# Shaping a Minibinder Against a Liver Fluke Lipid-Recognition Protein

The target is an MD-2-related lipid-recognition domain-containing protein from the liver fluke Opisthorchis felineus. The sequence used here may be a single domain of it.

Target sequence: MRHFNLFLCGVVFHVWDITKAVDFTDCGTGIGNVHLLDILPCSSEPCIIRRWGTTTFSITFTTATNINAGAVKVGGGFNSKTMAIPLPRSGVCKHLTPPCPVLEGVSYTYSYTGIVPGAIPPGLLNIRWKLLDTTRRSFVCVAFQAKFV

Starting minibinder, 77 residues: GARRRLYLFYYEPGGETFTPFEYEVPAEDPEVDALMDEYQDALEDAYDAPTLREFRRRARRARRRFRRALRRLLRRQ

Computed backbone of the complex, before any changes:
């Protein structure tokens, strides 16, 4: 009876584990090792991101050295157009678990929840998400595609 | 050389209004990238403003500074 319930819970848990790890390209210099990019909500790739909707972006990583973490920069690209996407109050240490400081070899998750700006044009965009140190050097960079609606 | 268009914008806190602007720049230029970084830093500071009027003042200043610096950079080409 206990084993049967464990198998049923395992099957049910497996159905509810359809959270989506998003495919990404590591655009970093090797200082950061990104293990996971997660976007919520996202049911398929490319993720459909609603403008004026709420979305959570999470990046799980380790670093090869201690980092004095600083700002976050997000850019988007479409053909020959490059955009800077503003993220209010997005600094690394405000959104990091476990908290700063960023120590060599420790696993951290940066997680930002916000309203997606309506100024982003609809369509398929190439997004770059950068975590910077206090000297403005990128220690984490992820690139991925998303469809903005 | 190869060209790209920079699409820069900000949206006002608590509203759906935004102000876009665009520039044509060289496709790969580290100095342009640095100006974009400075603009984004200034805009992040603007989002910390206590009032919408102060946000607008800071956001407009960030745009003016970016435009002037970019114009100086492009003259050397």
């Amino acid at each position: 009876m206990r084993h049967f319930n464990l198998f049923l819970c395992g099957v049910v848990f497996h159905v509810w584990d359809i959270t989506k790890a998003v495919d990404f390209t590591d655009c970093g210099t090797g200082i950061g090792n990104v293990h996971l990019l997660d976007i919520l909500p996202c049911s398929s790739e490319p993720c459909i991101i609603r403008r004026w909707g709420t979305t959570t972006f999470s990046i799980t990583f380790t670093t090869a050295t201690n980092i004095n973490a600083g700002a976050v920069k997000v850019g988007g690209g479409f053909n020959s157009k490059t955009m800077a996407i503003p993220l209010p109050r997005s600094g690394v240490c405000k959104h990091l678990t476990p908290p700063c400081p960023v120590l060599e070899g420790v696993s951290y998750t940066y997680s930002y929840t916000g309203i997606v700006p309506g100024a982003i044009p609809p369509g398929l965009l190439n997004i770059r998400w950068k975590l910077l140190d206090t000297t403005r050097r990128s220690f984490v960079c992820v690139a991925f595609q998303a469809k903005f609606v | 050389g190869a060209r790209r268009r920079l699409y820069l914008f900000y949206y006002e806190p608590g509203g759906e209004t935004f102000t876009p602007f665009e520039y044509e720049v060289p496709a790969e230029d580290p100095e342009v990238d640095a100006l974009m970084d400075e603009y984004q830093d200034a805009l992040e500071d603007a989002y910390d403003a206590p009032t919408l009027r102060e946000f607008r003042r800071r956001a407009r200043r960030a745009r003016r500074r970016f435009r002037r610096a970019l114009r100086r950079l492009l003259r050397r080409q």

The site centers on a target strand, Lys81 to Ile85, and the loop after it, which carries Pro86, Pro88 and Arg89. Trp52 and a second loop, Pro117 to Pro121, add largely nonpolar surface, while Lys73 and Arg136 supply positive charge. The binder's first strand pairs with the target strand through backbone hydrogen bonds, its second strand reaches target Ala119 and Lys81, and its first helix lies against target Lys73 and Pro86.

All structures and effects described here are a structural model's predictions, unverified by experiment. Each mutant is built from and compared with the template, the best design so far, and its swaps carry forward only if it becomes the new template.

## F9Y/Y47F

Binder Phe9, on the first strand, rests against target Pro86, Pro117 and Ala119, and binder Tyr47, on the helix, covers target Pro86 and Pro88. When F9Y/Y47F is tried, binding drops sharply, per the model.

The mutant has no reliable placement on the target. Adding a hydroxyl in the nonpolar surroundings of position 9 may be costly, but that cannot be separated from removing one at position 47.

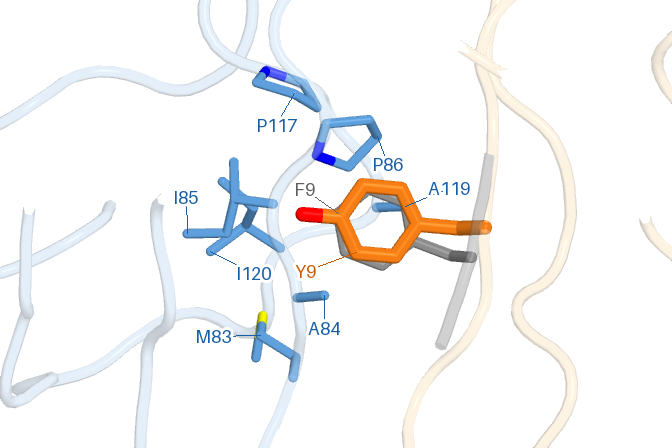
F9Y near target Pro86, Pro117 and Ala119, with the old side chain gray, the new one orange and target residues blue. Dashes in these pictures mark polar contacts in a single prediction; the text follows the consensus of the predictions, so the two can differ.

## E22W/D37Y

Binder Glu22, on the second strand, forms a salt bridge with target Lys81, while Asp37 on the helix touches target Lys73 and hydrogen-bonds to it through the backbone. Introducing E22W/D37Y is predicted to lower binding greatly.

The model settles on no clear complex. Both swaps replace an acid near a lysine with a bulky aromatic ring, so lost charge pairing and crowding are both plausible causes.

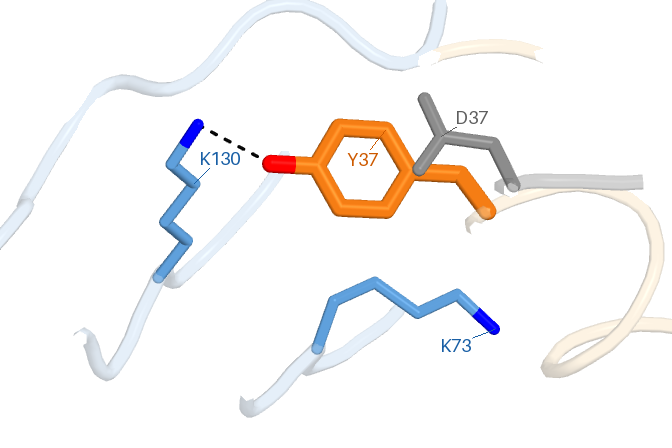
D37Y with target Lys73 and Lys130.

## L8A

Binder Leu8, on the first strand, only grazes target Ala84. The computed binding call for L8A is a large loss.

No dependable bound arrangement emerges, and so slight a contact does not explain why. The leucine may support the binder's own fold, a role that alanine could be too small to fill.

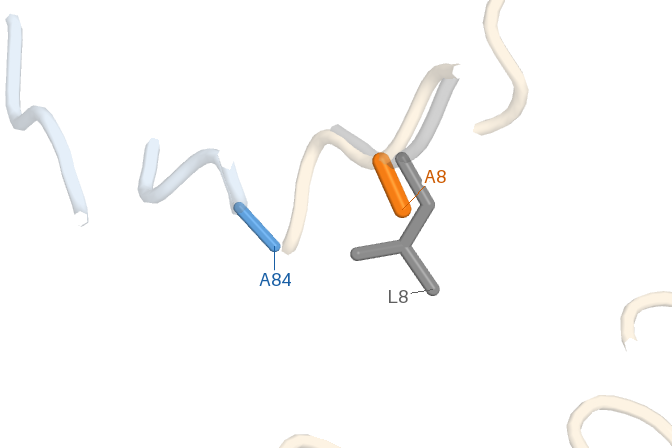
L8A beside target Ala84.

## R4L/Q40R

Binder Arg4, early in the first strand, brushes target Ser80 and Thr82, and Gln40 on the helix lies against target Lys73 and Ala84. Incorporating R4L/Q40R is expected to reduce affinity severely.

The binder's position becomes uncertain. A long, positive arginine next to target Lys73 may be crowded and repelled, although R4L could also contribute.

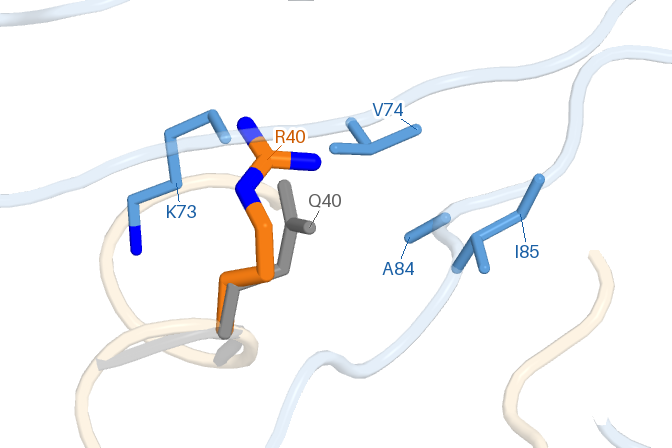
Q40R, laid onto the earlier design's pose, with target Lys73, Val74, Ala84 and Ile85.

## D37V/Y47W

Both swaps fall on the binder's helix, where Asp37 meets target Lys73 and Tyr47 meets target Pro86 and Pro88. With D37V/Y47W in place, predicted binding is far weaker than for the template.

The new contacts cannot be read with confidence. Valine removes a charge and suits helices poorly, while tryptophan may be too large for its place against the prolines.

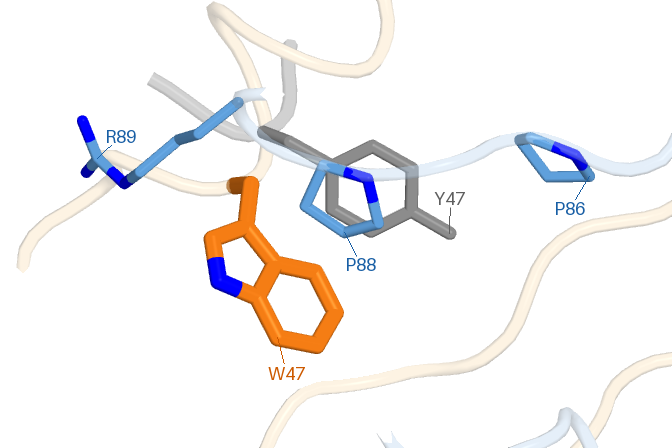
Y47W with target Pro86, Pro88 and Arg89.

## L6V

Binder Leu6, on the first strand, makes only glancing contact with target Thr82. When L6V is tried, modelled binding falls steeply.

The model cannot place this mutant reliably, and the old contact offers no explanation. Valine generally suits strands, so the trouble may lie in how the shorter side chain fits within the binder.

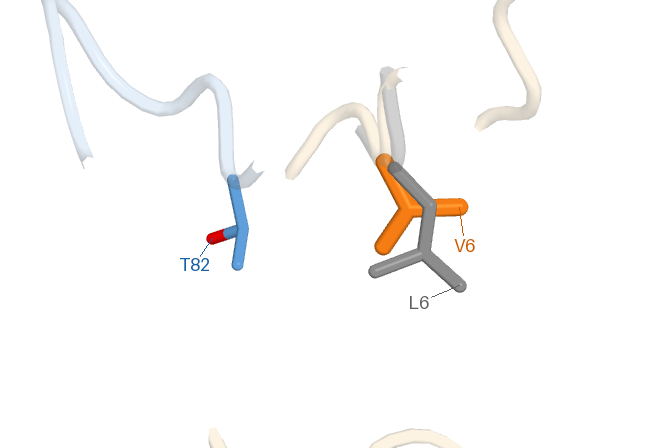
L6V beside target Thr82.

## Y7L/L43I

Binder Tyr7, on the first strand, pairs its backbone with target Thr82 and Ala84, leans on Met83 and hydrogen-bonds to the backbone of Ala119. Binder Leu43, on the helix, touches target Pro86. Introducing Y7L/L43I is predicted to raise binding, and this mutant becomes the template.

Leu7 keeps the target Thr82 and Met83 contacts but loses the other bonds, and Ile43 stays on target Pro86. Binder Gln40 gains a hydrogen bond to the backbone of target Ile85, and binder Glu44 now meets Pro86. A better-seated helix may explain the gain, though neither swap can be credited alone.

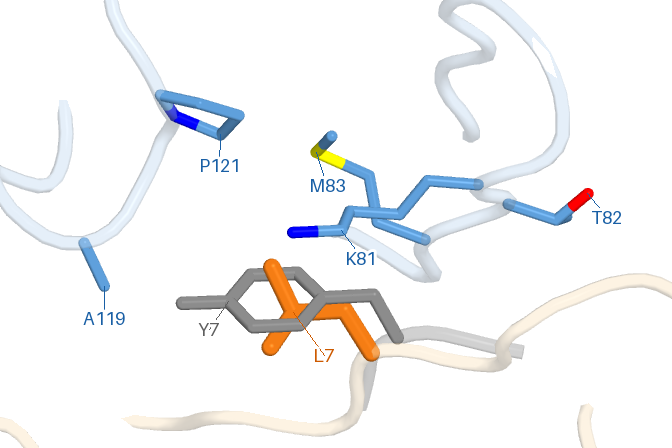
Y7L among target Thr82, Met83, Ala119 and Pro121.

## F18V/D41E

In this template, binder Phe18 on the second strand covers target Trp52, Pro117, Gly118 and Ala119. Binder Asp41, on the helix, forms salt bridges with target Lys73 and Arg136. The model's binding call for F18V/D41E is a loss.

Val18 scarcely reaches target Ala119, and Glu41 bridges only to Arg136. Binder Asp37 picks up a salt bridge with Lys73, but binder Glu16 leaves Trp52. Poorer coverage of the loop and altered charge pairing could each be responsible.

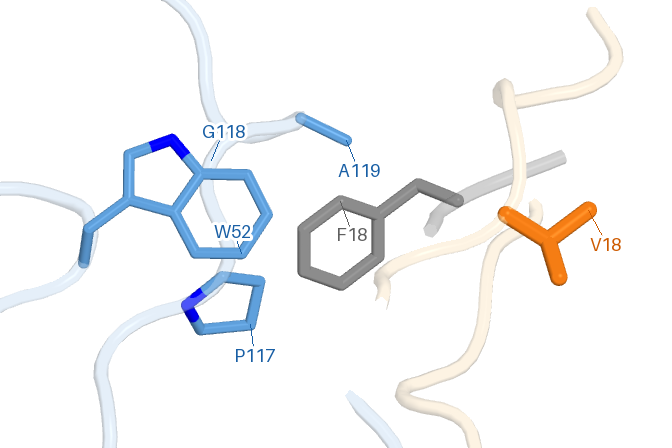
F18V with target Trp52, Pro117, Gly118 and Ala119.

## Y11E

Binder Tyr11, on the first strand, sits against target Pro117. Incorporating Y11E is predicted to boost affinity, and the swap joins the template.

Glu11 makes only light contact with target Trp52 and Pro117, while binder Met36 gains contact with target Met83. These changes do not clearly explain the result. A flexible, polar side chain may suit this spot better than a bulky ring.

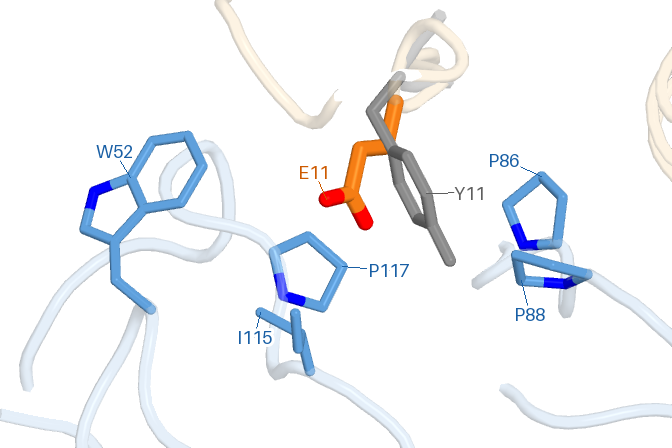
Y11E near target Trp52, Pro86 and Pro117.

## D37Q

Binder Asp37 still lies against target Lys73 and hydrogen-bonds to it through the backbone. With D37Q in place, computed binding is weaker than for the template.

Gln37 merely skims target Lys73, Leu132 and Arg136. New salt bridges, from binder Glu44 to target Lys73 and from binder Asp48 to target Arg89, do not compensate. A short acid probably fits this positive patch better than a longer, neutral amide.

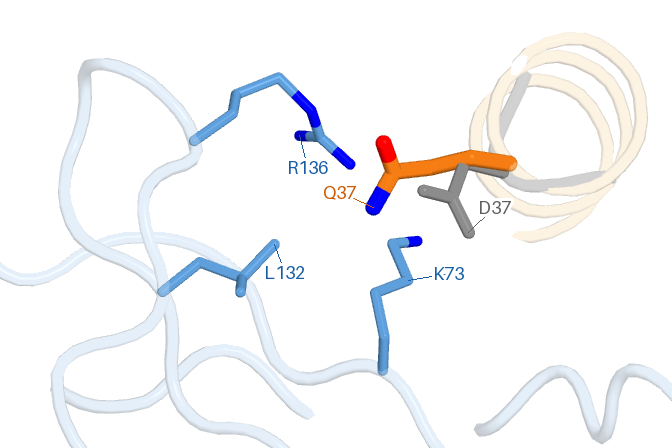
D37Q with target Lys73, Leu132 and Arg136.

## F18I/D41G

Binder Phe18 now rests on target Ala119, and binder Asp41 bridges target Lys73 and Arg136. When F18I/D41G is tried, binding drops heavily, per the model.

Neither new residue keeps a consistent hold on the target, though binder Asp37 gains a salt bridge with Lys73. Glycine removes the acid and may loosen the helix, and losing the ring at position 18 may add to the cost.

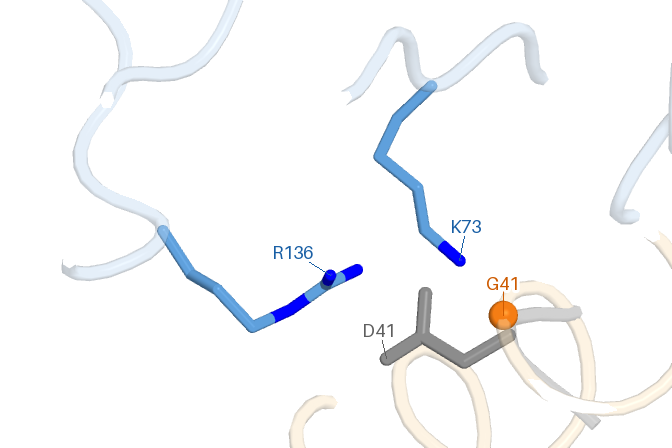
D41G with target Lys73 and Arg136.

## F9M/D41A

Binder Phe9 nestles among target Met83, Ile85, Pro117, Ala119 and Ile120, while binder Asp41 pairs with target Lys73 and Arg136. Introducing F9M/D41A is expected to lower binding greatly.

No convincing complex results. The mutant gives up a rigid ring in a nonpolar patch and an acid in a positive one, and either loss could matter.

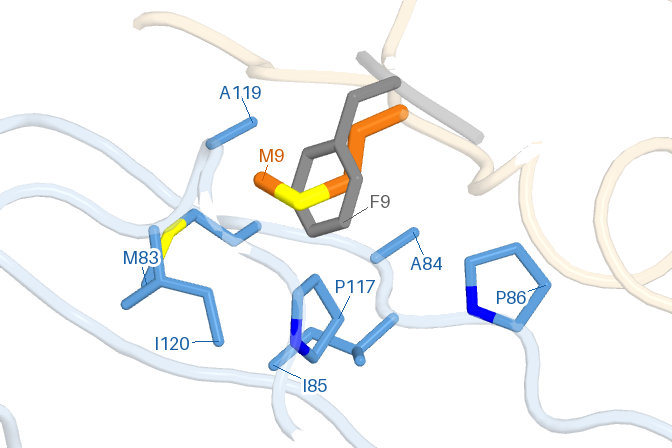
F9M among target Met83, Ile85, Pro117, Ala119 and Ile120.

## L7Y/E44V

Binder Leu7 pairs its backbone with target Thr82 and touches Met83 and Pro121. Binder Glu44, on the helix, lies along target Pro86, Leu87 and Ser90, hydrogen-bonding to Ser90 and the Leu87 backbone. The predicted binding call for L7Y/E44V is a gain, and both swaps enter the template.

The restored Tyr7 keeps leucine's contacts, adds target Lys81 and regains its bond to the Ala119 backbone. Val44 gives up the hydrogen bonds and touches only target Pro86. Tyrosine's reach and valine's nonpolar match to proline may both help. Since tyrosine returns here, the earlier gain may have owed more to L43I than to Y7L.

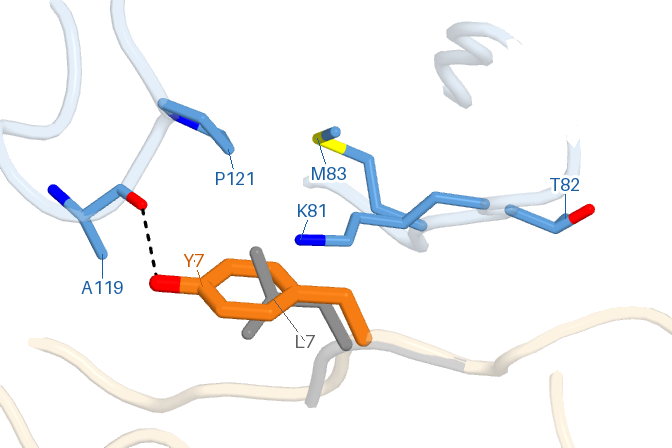
L7Y among target Lys81, Met83, Ala119 and Pro121.

## R4K/Y7F

Binder Arg4 lies at the fringe of target Ser80 and Thr82. Binder Tyr7 contacts target Lys81, Met83 and Pro121 and bonds to the backbones of Thr82 and Ala119. Incorporating R4K/Y7F is predicted to reduce affinity.

Lys4 stays as peripheral as arginine. Phe7 retains target Thr82 and Met83 but loses the rest, including the Ala119 bond. The missing hydroxyl is a likely cause, although it is not tested alone.

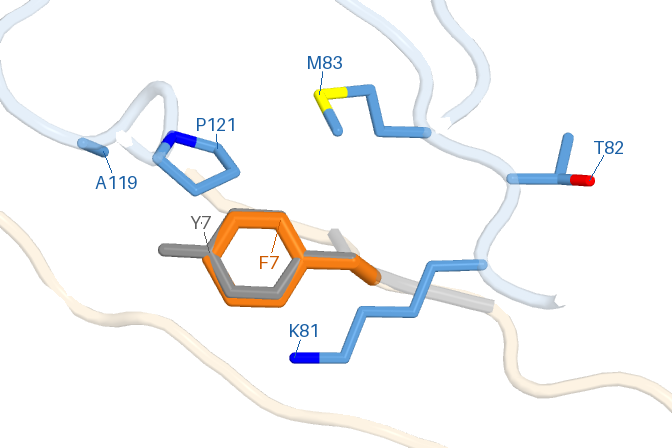
Y7F with target Thr82, Met83, Ala119 and Pro121.

## L6M/Y7I

Binder Leu6 just reaches target Thr82, while its neighbor Tyr7 spans from the target strand to Ala119 and Pro121. With L6M/Y7I in place, modelled binding is weaker than for the template.

Met6 settles against target Thr82. Ile7 holds the target strand but loses Ala119 and Pro121, and binder Glu16 and Glu22 lose target Trp52 and Lys81, respectively. Closer contact along the strand apparently cannot offset these losses.

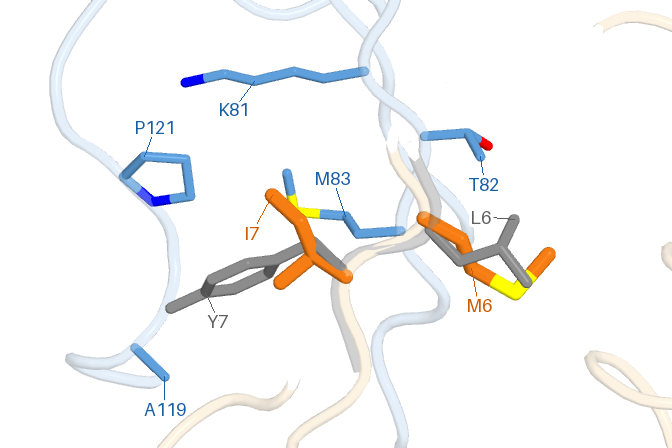
L6M/Y7I with target Lys81, Thr82, Met83 and Ala119.

## E11L

In the current template, binder Glu11 lies against target Trp52 and Pro117 and hydrogen-bonds to the backbone of Gly118 and Ala119. When E11L is tried, predicted binding drops sharply.

Leu11 touches target Trp52 and Ile115, but its side chain cannot form hydrogen bonds. Binder Glu16 and Glu22 again lose their partners. This loop appears to favor a hydrogen-bond acceptor over more nonpolar surface.

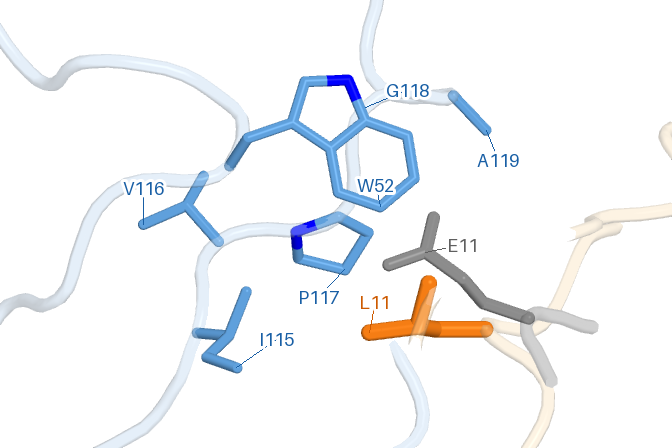
E11L with target Trp52, Ile115, Gly118 and Ala119.

## Y47V

Binder Tyr47 rests on target Pro88. Introducing Y47V is predicted to lower binding severely.

The model finds no trustworthy docking. Aromatic rings stack well on proline, and valine is probably too short to do the same. The earlier phenylalanine and tryptophan mutants each carry another swap, so whether another ring could serve remains open.

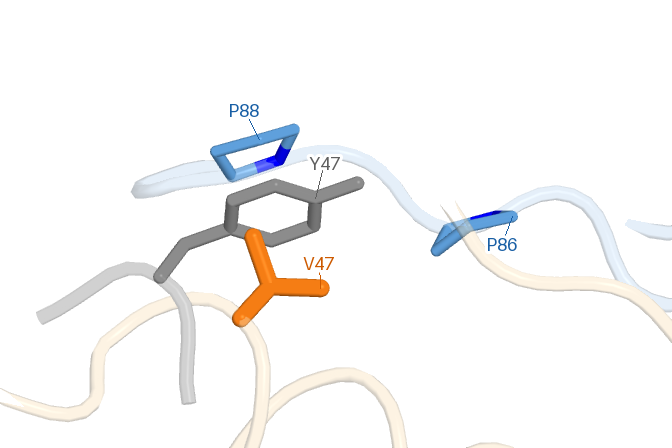
Y47V with target Pro86 and Pro88.

## L8R

Binder Leu8 remains in only faint contact with target Ala84. The computed binding call for L8R is a large loss.

As with alanine, the complex is left undefined. Similar results from a small residue and a charged one suggest that this leucine serves the binder's own packing.

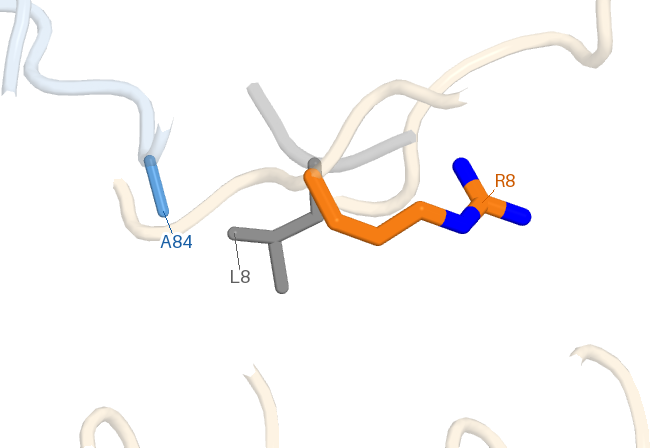
L8R beside target Ala84.

## The final design: Y11E/L43I/E44V

The best design is the template reached with L7Y/E44V, and it is predicted to bind far better than the start. Position 7 is back to tyrosine, leaving Y11E/L43I/E44V as the net change.

Final sequence: GARRRLYLFYEEPGGETFTPFEYEVPAEDPEVDALMDEYQDAIVDAYDAPTLREFRRRARRARRRFRRALRRLLRRQ

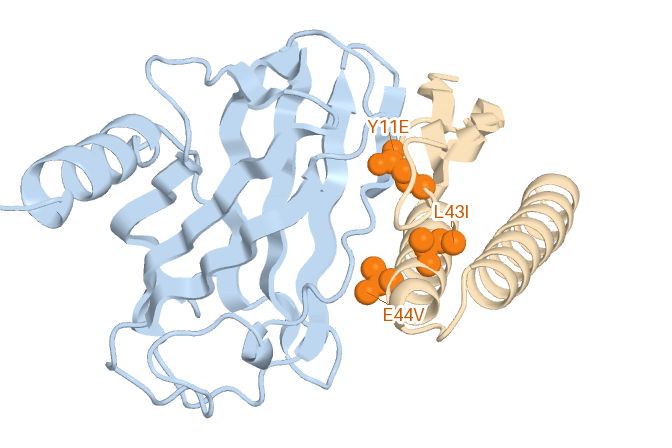
The final complex, with the target pale blue, the binder pale orange and side chains that differ from the start as orange spheres.

## What this target wants from a binder

The predictions favor a binder strand that pairs with the backbone of target Ser80 and Thr82, here through Arg5 and Tyr7, and extends side chains to the target's Pro117 to Pro121 loop. Glutamate at binder position 11 has the clearest support, outperforming tyrosine and leucine in single swaps, probably by bonding to the loop backbone. Tyrosine at 7 and phenylalanines at 9 and 18 also appear suitable, though that evidence comes from paired swaps.

On the binder's helix, the predictions favor short acids at 37 and 41 facing the positive patch of target Lys73 and Arg136, with glutamine at 40 bonding to the backbone of target Val74 and Ile85. Branched nonpolar residues at 43 and 44 suit target Pro86, and tyrosine at 47 suits target Pro88.

The predictions argue against removing the helix acids, adding positive charge beside target Lys73, trading interface rings for aliphatic side chains, or making position 11 nonpolar. They also favor keeping binder Leu6 and Leu8: a residue that hardly meets the target is not necessarily free to change.